# Editing a nanobody against papain inhibitor

The starting design is a 120-residue nanobody that sits on the papain inhibitor of Streptomyces mobaraensis with all three CDR loops and a little framework. The structures and the direction of every binding change are computed, with no measurement to confirm them.

Target: DIPIGQKMTGKMTYYTDKGYGACGTPIDASSQDLVAIPAAWWTTPNPNNDPLCRGVSVEVSYNGRTIRVPVRDKCPSCDRTHIDLSQAAFAKLAPLDRGVVNGITWKFVR

Starting nanobody: QLQLVETGGGLVKPGGSLRLSCVVSGFDFYYSPLAWVRQAPGKELEWVSDIRNVAGLTYYADSVKGRFTISTDNAKNTLYLQMSSLKPEDTAVYYCARGHATGRGPDGYWGQGTQVTVSS

Modelled complex:
Amino acid sequence: DIPIGQKMTGKMTYYTDKGYGACGTPIDASSQDLVAIPAAWWTTPNPNNDPLCRGVSVEVSYNGRTIRVPVRDKCPSCDRTHIDLSQAAFAKLAPLDRGVVNGITWKFVR
Amino acid sequence: QLQLVETGGGLVKPGGSLRLSCVVSGFDFYYSPLAWVRQAPGKELEWVSDIRNVAGLTYYADSVKGRFTISTDNAKNTLYLQMSSLKPEDTAVYYCARGHATGRGPDGYWGQGTQVTVSS
Repeated sequence: DIPIGQKMTGKMTYYTDKGYGACGTPIDASSQDLVAIPAAWWTTPNPNNDPLCRGVSVEVSYNGRTIRVPVRDKCPSCDRTHIDLSQAAFAKLAPLDRGVVNGITWKFVR
Repeated sequence: QLQLVETGGGLVKPGGSLRLSCVVSGFDFYYSPLAWVRQAPGKELEWVSDIRNVAGLTYYADSVKGRFTISTDNAKNTLYLQMSSLKPEDTAVYYCARGHATGRGPDGYWGQGTQVTVSS
């Protein structure tokens, strides 16, 4: 189902939401490391119960840096390989003024 | 304190146009993605469009592509939705929101909304 360990190439953006994410847990994307996953990967009517919310993280590599962030949220505007990182997580890989970085590598991990 | 105030709704005939505005305060307007969502009577909330100012990226739901345009005026902290070729199916309360508008909870704030009604 979820292709654990399968490398994908796409783009990363960031967002700043504070509230409850699609997994039903509190988030603060401006200060916590987390990722919103494109809608196409979500398989359940209630996203709180989705397998993506149960111990799944994303490992993101860019420019010799690698971070691991938990899946907490859903991105309705993202195409299949576009991940939307929390602002806090994005800032560890690239300056915020970039807004978007193409050509990043990422994979689902446990 | 987060505030989002939507204006610009109204009654319009099919094929008509409206421009919605949303004045935002209480967070960093430029760095935060902004979205329009809508809710028709008896329906669940539907994501319509979002914009990522820093990246210069805009996204639209398939149902509105080619008819709606999202934009911002950063000097006024204002988000816009230009709607054209309106259809009865576009009838809804329209809300602006921070980010994806996918979560629920006390901090998942939208404005009061603005009613758009498309009918003959």

Numbering is sequential along each chain, with no antibody scheme. CDR1 lies against target Tyr14, Tyr15 and Thr16 and reaches helical Leu96 and Asp97. CDR2 spans target Ser77, Asp84 and Val100, while framework Trp47 rests on target Pro76 and Ser77. CDR3 meets the target from Tyr15 to Lys18 and at Cys75, Pro76 and Asp84.

Each mutant is built on the best design so far, called the reference. Edited positions always belong to the binder.

## Mutant 1

The edits are proline 33 to arginine in CDR1, and threonine 102 to proline and glycine 103 to tyrosine in CDR3. Pro33 rests on target Tyr15, Thr102 grazes target Ala22 and Asp73, and Gly103 grazes target Tyr20 and Gly21. When you put these into the binder, predicted affinity rises, and this becomes the reference.

Arg33 keeps the old contact, Pro102 has no steady partner, and Tyr103 lies against target Ala22, Lys74 and Pro76. The ring plausibly covers surface that glycine cannot, though no edit is isolated.

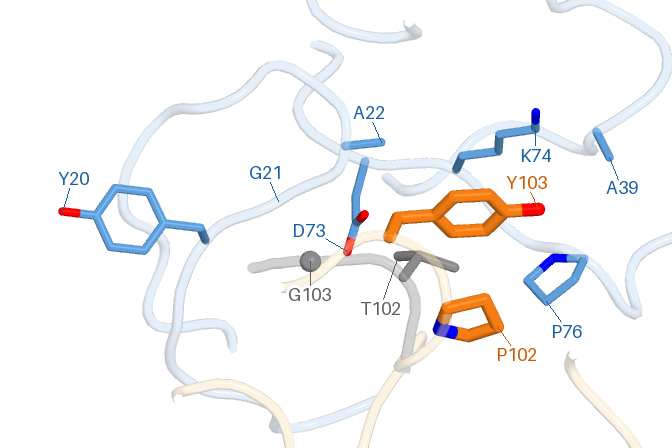
Glycine 103 to tyrosine and threonine 102 to proline near target Ala22, Lys74 and Pro76, with old side chains gray, new ones orange and target residues blue. The close-ups each come from a single predicted structure, whose polar contacts are dashed; the discussion ignores those that don't recur across predictions.

## Mutant 2

This combines valine 54 to aspartate, leucine 57 to isoleucine and histidine 100 to arginine. In CDR2, Val54 touches target Asp97 and Gly99, and Leu57 touches target Val100. In CDR3, His100 nestles against target Tyr15 and Asp73 through Pro76, hydrogen bonding to Asp84. The set seems strongly unfavorable to predicted binding.

No reliable pose emerges. Arginine may not fit the histidine site, and Asp54 may repel target Asp97.

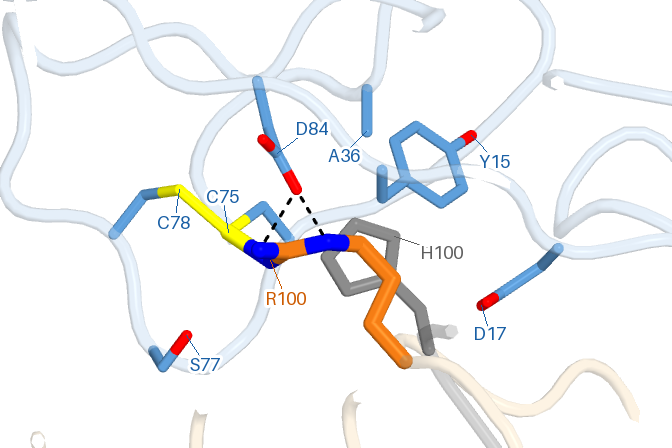
Histidine 100 to arginine, with target Tyr15, Cys75 and Asp84.

## Mutant 3

The edit is aspartate 50 to glutamate, at a CDR2 position that hydrogen bonds to target Ser77. It leaves the modelled hold about as it was, so the reference stays.

Glu50 keeps that bond, and binder Trp47 loses its packing while CDR3 gains hydrogen bonds. The longer acid appears to be tolerated.

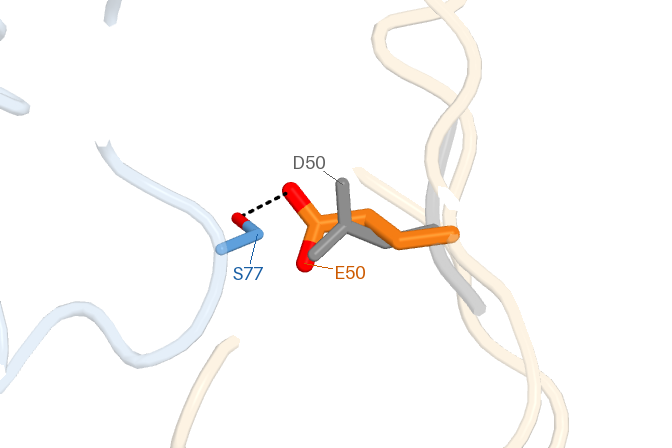
Aspartate 50 to glutamate beside target Ser77.

## Mutant 4

Leucine 57 to threonine alters the contact with target Val100, and histidine 100 to arginine replaces the ring by target Tyr15 and Asp84. Next to the reference, this variant is predicted to bind far worse.

The binder cannot be placed with confidence. Arg100 is shared with mutant 2, making it the likelier culprit, although both also edit position 57.

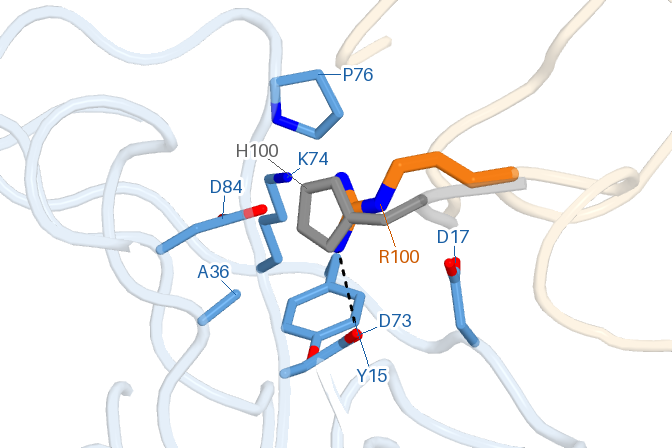
Histidine 100 to arginine, with target Tyr15, Asp73 and Asp84.

## Mutant 5

Here tyrosine 31 to isoleucine joins tyrosine 103 to tryptophan. Tyr31 touches target Tyr14 and Leu96 and hydrogen bonds to Asp97; Tyr103 covers target Ala22, Lys74 and Pro76. When you put both in, computed affinity falls.

Ile31 touches target Tyr14 and Thr16, and Trp103 adds a bond to target Asp73. The pose shifts, parting binder Trp47 and Asp50 from target Ser77. Isoleucine lacks tyrosine's reach and hydroxyl, so losing the link to the helix may be the cost.

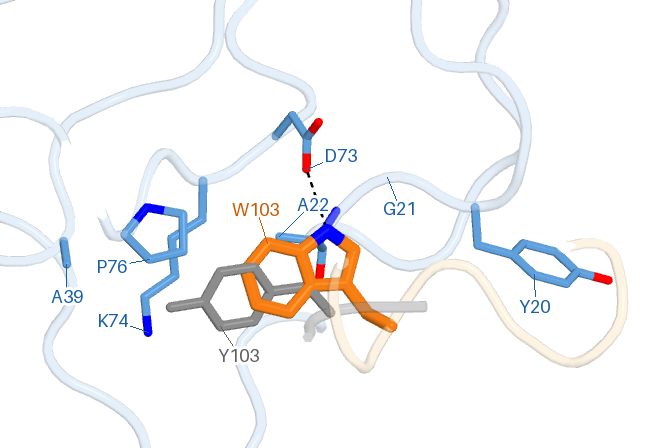
Tyrosine 103 to tryptophan near target Ala22, Asp73 and Lys74.

## Mutant 6

Aspartate 50 to asparagine neutralizes the partner of target Ser77, and arginine 104 to leucine replaces a CDR3 residue that skims target Tyr20 and Gly21. In the reference, the pair seems unfavorable to modelled binding.

Asn50 keeps its bond and Leu104 settles onto the residues arginine skimmed, but binder Tyr59 and Arg98 lose bonds to target Lys11 and Thr16, respectively. Those losses may outweigh the new packing.

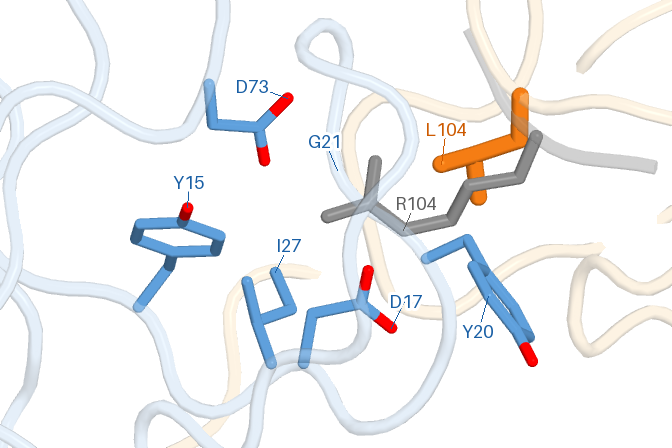
Arginine 104 to leucine beside target Tyr20 and Gly21.

## Mutant 7

Histidine 100 to arginine and tyrosine 103 to leucine replace CDR3 rings that both touch target Lys74 and Pro76. They leave the predicted hold much looser.

In a shifted pose, Arg100 forms a salt bridge with target Asp17 instead of bonding to Asp84, and Leu103 finds no lasting contact. A new charge pair apparently cannot replace the histidine's close fit.

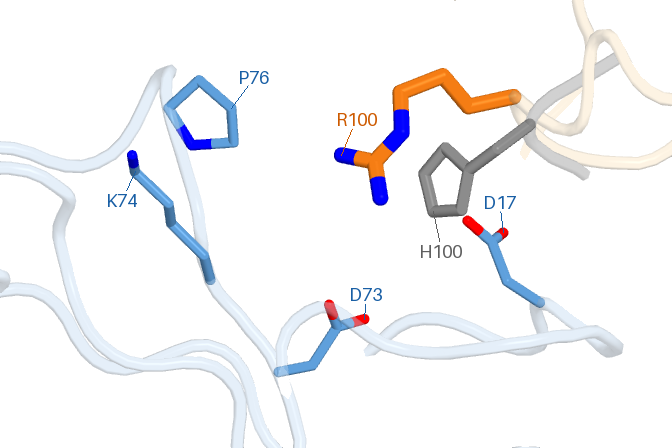
Histidine 100 to arginine near target Asp17 and Pro76, with the old binder laid onto the new pose.

## Mutant 8

Arginine 33 to glutamate reverses a charge over target Tyr15, and arginine 104 to serine shortens the residue brushing target Tyr20 and Gly21. Next to the reference, this variant is expected to bind about equally well, and it is not kept.

Glu33 still rests on target Tyr15, despite the like charge of nearby Asp84, and Ser104 hydrogen bonds to target Asp17. Positive charge at 33 therefore looks dispensable, unless the serine compensates.

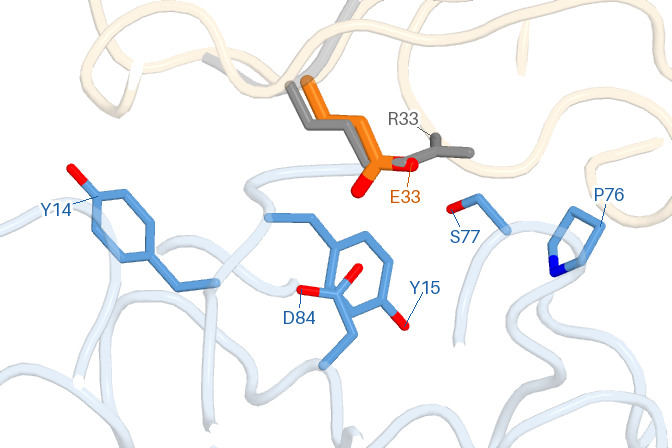
Arginine 33 to glutamate near target Tyr15 and Asp84.

## Mutant 9

Histidine 100 to arginine now comes with tyrosine 103 to serine, replacing the partners of target Asp84 and Ala22, respectively. When you put these in, predicted affinity falls.

The pose moves, Arg100 retains only target Pro76, and Ser103 makes no steady contact. Again, long, flexible arginine seems a poor substitute for a compact ring.

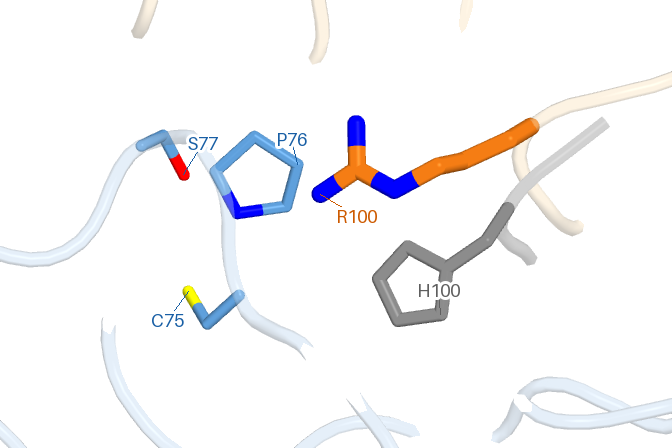
Histidine 100 to arginine by target Cys75, Pro76 and Ser77, with the old binder overlaid on the new pose.

## Mutant 10

The edits are arginine 98 to glutamine and arginine 104 to histidine, both in CDR3. Arg98 bonds to the backbone and side chain of target Thr16, while Arg104 grazes target Tyr20 and Gly21. Together they appear unfavorable to computed binding.

Gln98 loses the backbone bond, and binder His100 loses target Tyr15. His104 gains bonds to target Tyr20 and Asp73, which apparently do not repay the disturbance around Tyr15 and Thr16.

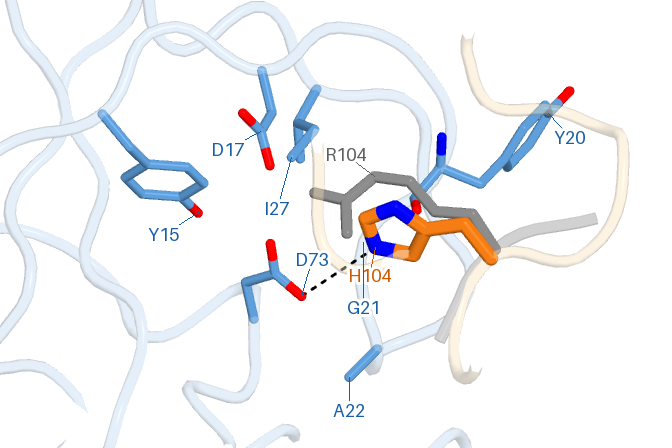
Arginine 104 to histidine near target Tyr20, Gly21 and Asp73.

## Mutant 11

Alanine 55 to methionine enlarges a CDR2 residue on target Gly99 and Val100, and histidine 100 to glutamine replaces the ring by target Tyr15 and Asp84. They leave the modelled grip far looser.

Gln100 bonds to target Ser77 but loses Tyr15 and Asp84. Met55 keeps only target Gly99, and binder Tyr31 and Val54 leave target Asp97. Both the missing ring and the added bulk could contribute.

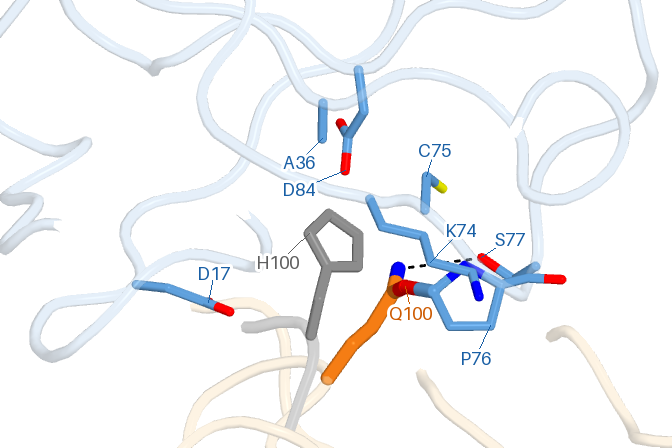
Histidine 100 to glutamine, with target Pro76, Ser77 and Asp84.

## Mutant 12

The only edit is arginine 104 to proline, where arginine lightly touches target Tyr20 and Gly21. Next to the reference, this variant is predicted to bind better, and it is carried forward.

Pro104 merely grazes target Tyr20, so contacts do not explain the gain. Proline restricts the backbone and may steady CDR3 in a useful shape.

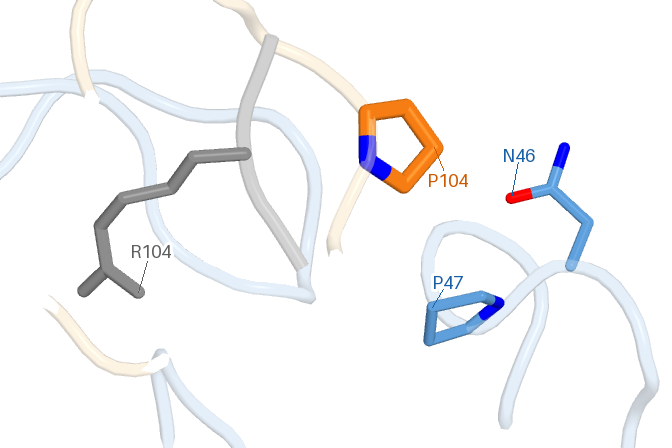
Arginine 104 to proline near target Asn46 and Pro47, with the old binder laid onto the new pose.

## Mutant 13

This combines tyrosine 31 to tryptophan, arginine 52 to histidine and arginine 98 to histidine. Tyr31 bonds to target Asp97, and Arg98 to the target Thr16 backbone. Arg52, in CDR2, bonds to target Thr13 and Tyr14 and forms a salt bridge with Asp84. When you put all three in, computed affinity falls sharply.

Trp31 loses its hydrogen bond, His52 keeps its bonds but not the salt bridge, and His98 hardly reaches the target. Histidine, shorter and mostly neutral, probably cannot do arginine's job, though the blame cannot be divided.

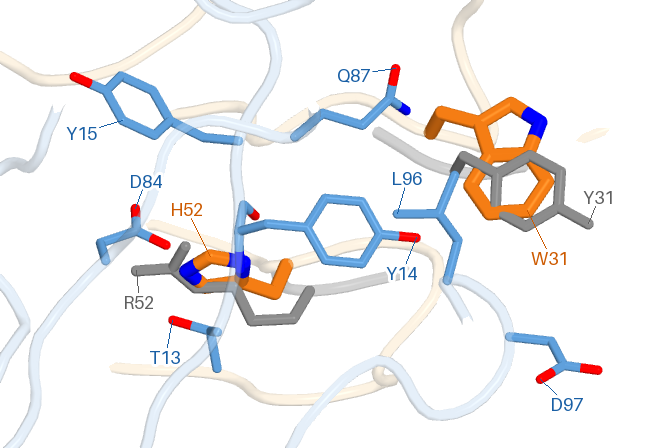
Arginine 52 to histidine and tyrosine 31 to tryptophan, with target Tyr14, Asp84 and Asp97.

## Mutant 14

Tyrosine 103 to tryptophan is tried alone, with tyrosine now touching target Ala22, Pro47 and Lys74. It seems inconsequential for predicted binding, so tyrosine stays.

Trp103 covers target Gly21, Ala22, Lys74 and Pro76 and bonds to Asp73, without evident benefit. That points toward Ile31 as the problem in mutant 5, although the reference has since changed.

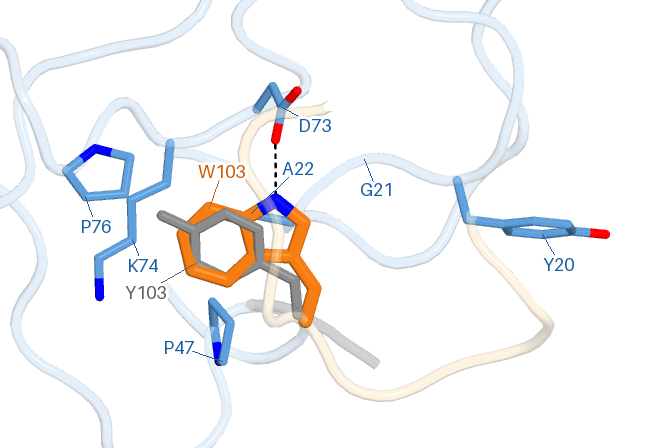
Tyrosine 103 to tryptophan among target Gly21, Asp73 and Pro76.

## Mutant 15

Tyrosine 103 to leucine takes the ring away from target Ala22, Pro47 and Lys74. It leaves the expected hold about as it was, and is not adopted.

Leu103 only brushes target Tyr20, while binder Asp107 gains a salt bridge with target Lys18. The loop may compensate, so an aromatic ring looks optional in this reference.

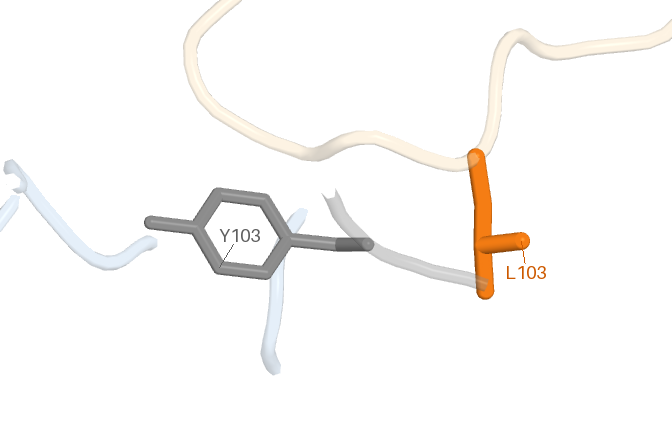
Tyrosine 103 to leucine, with the old binder overlaid on the new pose and no target residue near enough to draw.

## Mutant 16

The edits are serine 32 to threonine, glycine 105 to methionine and aspartate 107 to proline. Ser32 skims target Thr16; in CDR3, Gly105 skims target Tyr20 and Asp107 rests against it. This variant is modelled to bind about as well as the reference, which stays.

Thr32 and Met105 make only glancing contact and Pro107 nothing steady, while binder Pro106 picks up target Lys18. This edge of the interface seems adaptable.

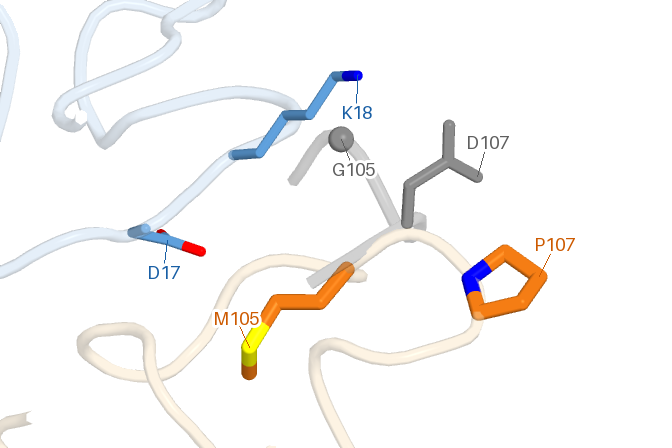
Glycine 105 to methionine and aspartate 107 to proline near target Asp17 and Lys18, with the old binder laid onto the new pose.

## Mutant 17

Tyrosine 59 to threonine accompanies glycine 105 to valine. Tyr59, in CDR2, bonds to target Lys11 and lies on Ser77, while Gly105 grazes target Tyr20. When you put both in, predicted affinity rises, giving a new reference.

Thr59 scarcely touches target Ser77, and Val105 scarcely touches target Tyr20, so the contacts offer no explanation. Valine might restrain the loop, but neither edit is tested alone.

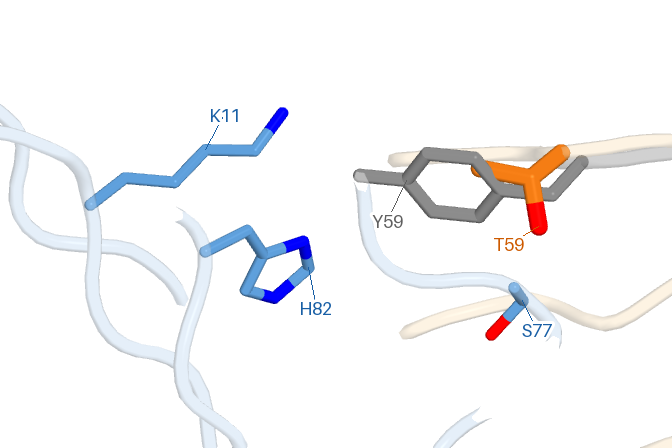
Tyrosine 59 to threonine near target Lys11, Ser77 and His82.

## Mutant 18

This combines arginine 33 to tyrosine, arginine 52 to leucine and tyrosine 103 to serine. Arg33 touches target Tyr15, Arg52 engages target Thr13, Tyr14 and Asp84, and Tyr103 now lies along target Tyr20 to Ala22. The set seems highly unfavorable to computed binding.

There is no trustworthy pose to inspect. Leucine cannot supply Arg52's hydrogen bonds or salt bridge, a plausible cause that agrees with mutant 13 but is not isolated.

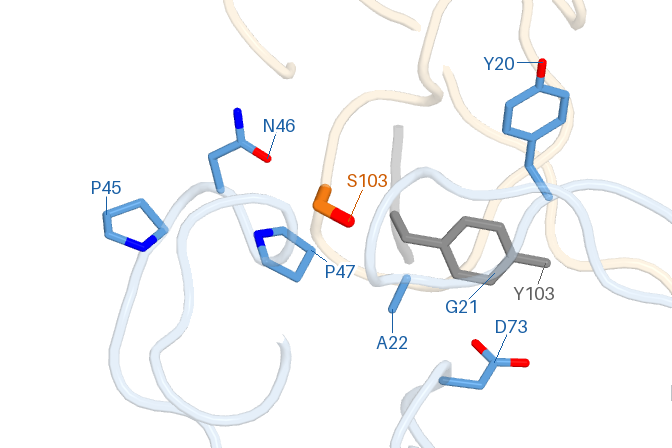
Tyrosine 103 to serine, with target Tyr20, Gly21 and Ala22.

## Mutant 19

Threonine 59 to histidine and alanine 101 to leucine enlarge residues that just brush target Ser77 and Pro76, respectively. They leave the predicted hold essentially as it was, and are not kept.

His59 rests against target Ser77, and Leu101 grazes target Ala22 and Asp73. Extra bulk here appears tolerated but unrewarded.

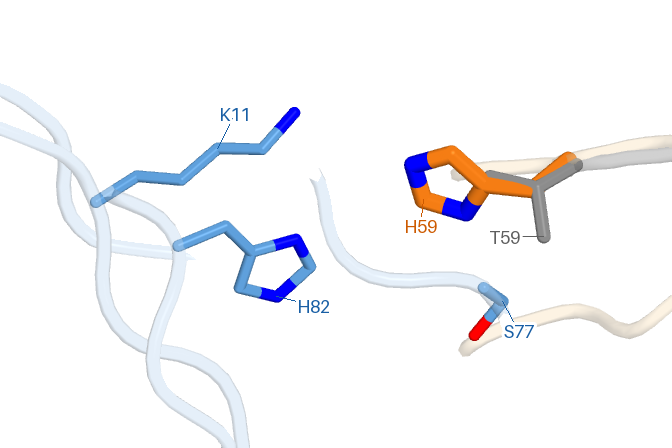
Threonine 59 to histidine near target Lys11, Ser77 and His82.

## The final design and what the target wants

Mutant 17 is the overall best, with a confidently modelled interface and far better predicted binding than the start. It carries Arg33, Thr59, Pro102, Tyr103, Pro104 and Val105.

Final nanobody: QLQLVETGGGLVKPGGSLRLSCVVSGFDFYYSRLAWVRQAPGKELEWVSDIRNVAGLTTYADSVKGRFTISTDNAKNTLYLQMSSLKPEDTAVYYCARGHAPYPVPDGYWGQGTQVTVSS

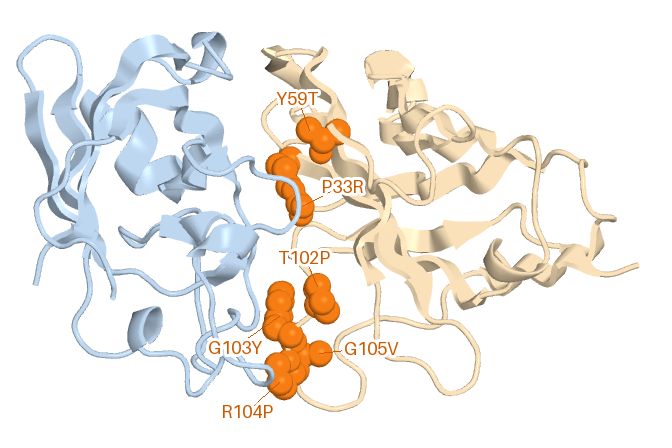
The final complex, with the target pale blue, the binder pale orange and side chains that differ from the start as orange spheres.

The predictions favor a compact polar ring at binder position 100, where histidine fits against target Tyr15 and Lys74 through Pro76 and bonds to Asp84. They favor long hydrogen bond donors at 52 and 98, whose arginines reach target Asp84 and the Thr16 backbone, respectively. They also favor Tyr31, whose hydroxyl can reach target Asp97. All of this is inferred from combined edits.

Around that core, the favored design keeps Trp47 and an acid at 50 by target Ser77, plus nonpolar Val54, Ala55 and Leu57 along target Asp97 to Val100. Every predicted gain includes an edit within binder positions 102 to 105, possibly by shaping the loop, though only Pro104 earns credit alone.

The predictions argue against arginine or glutamine at 100, shorter side chains at 52 or 98, and trading core contacts for new ones at the edge.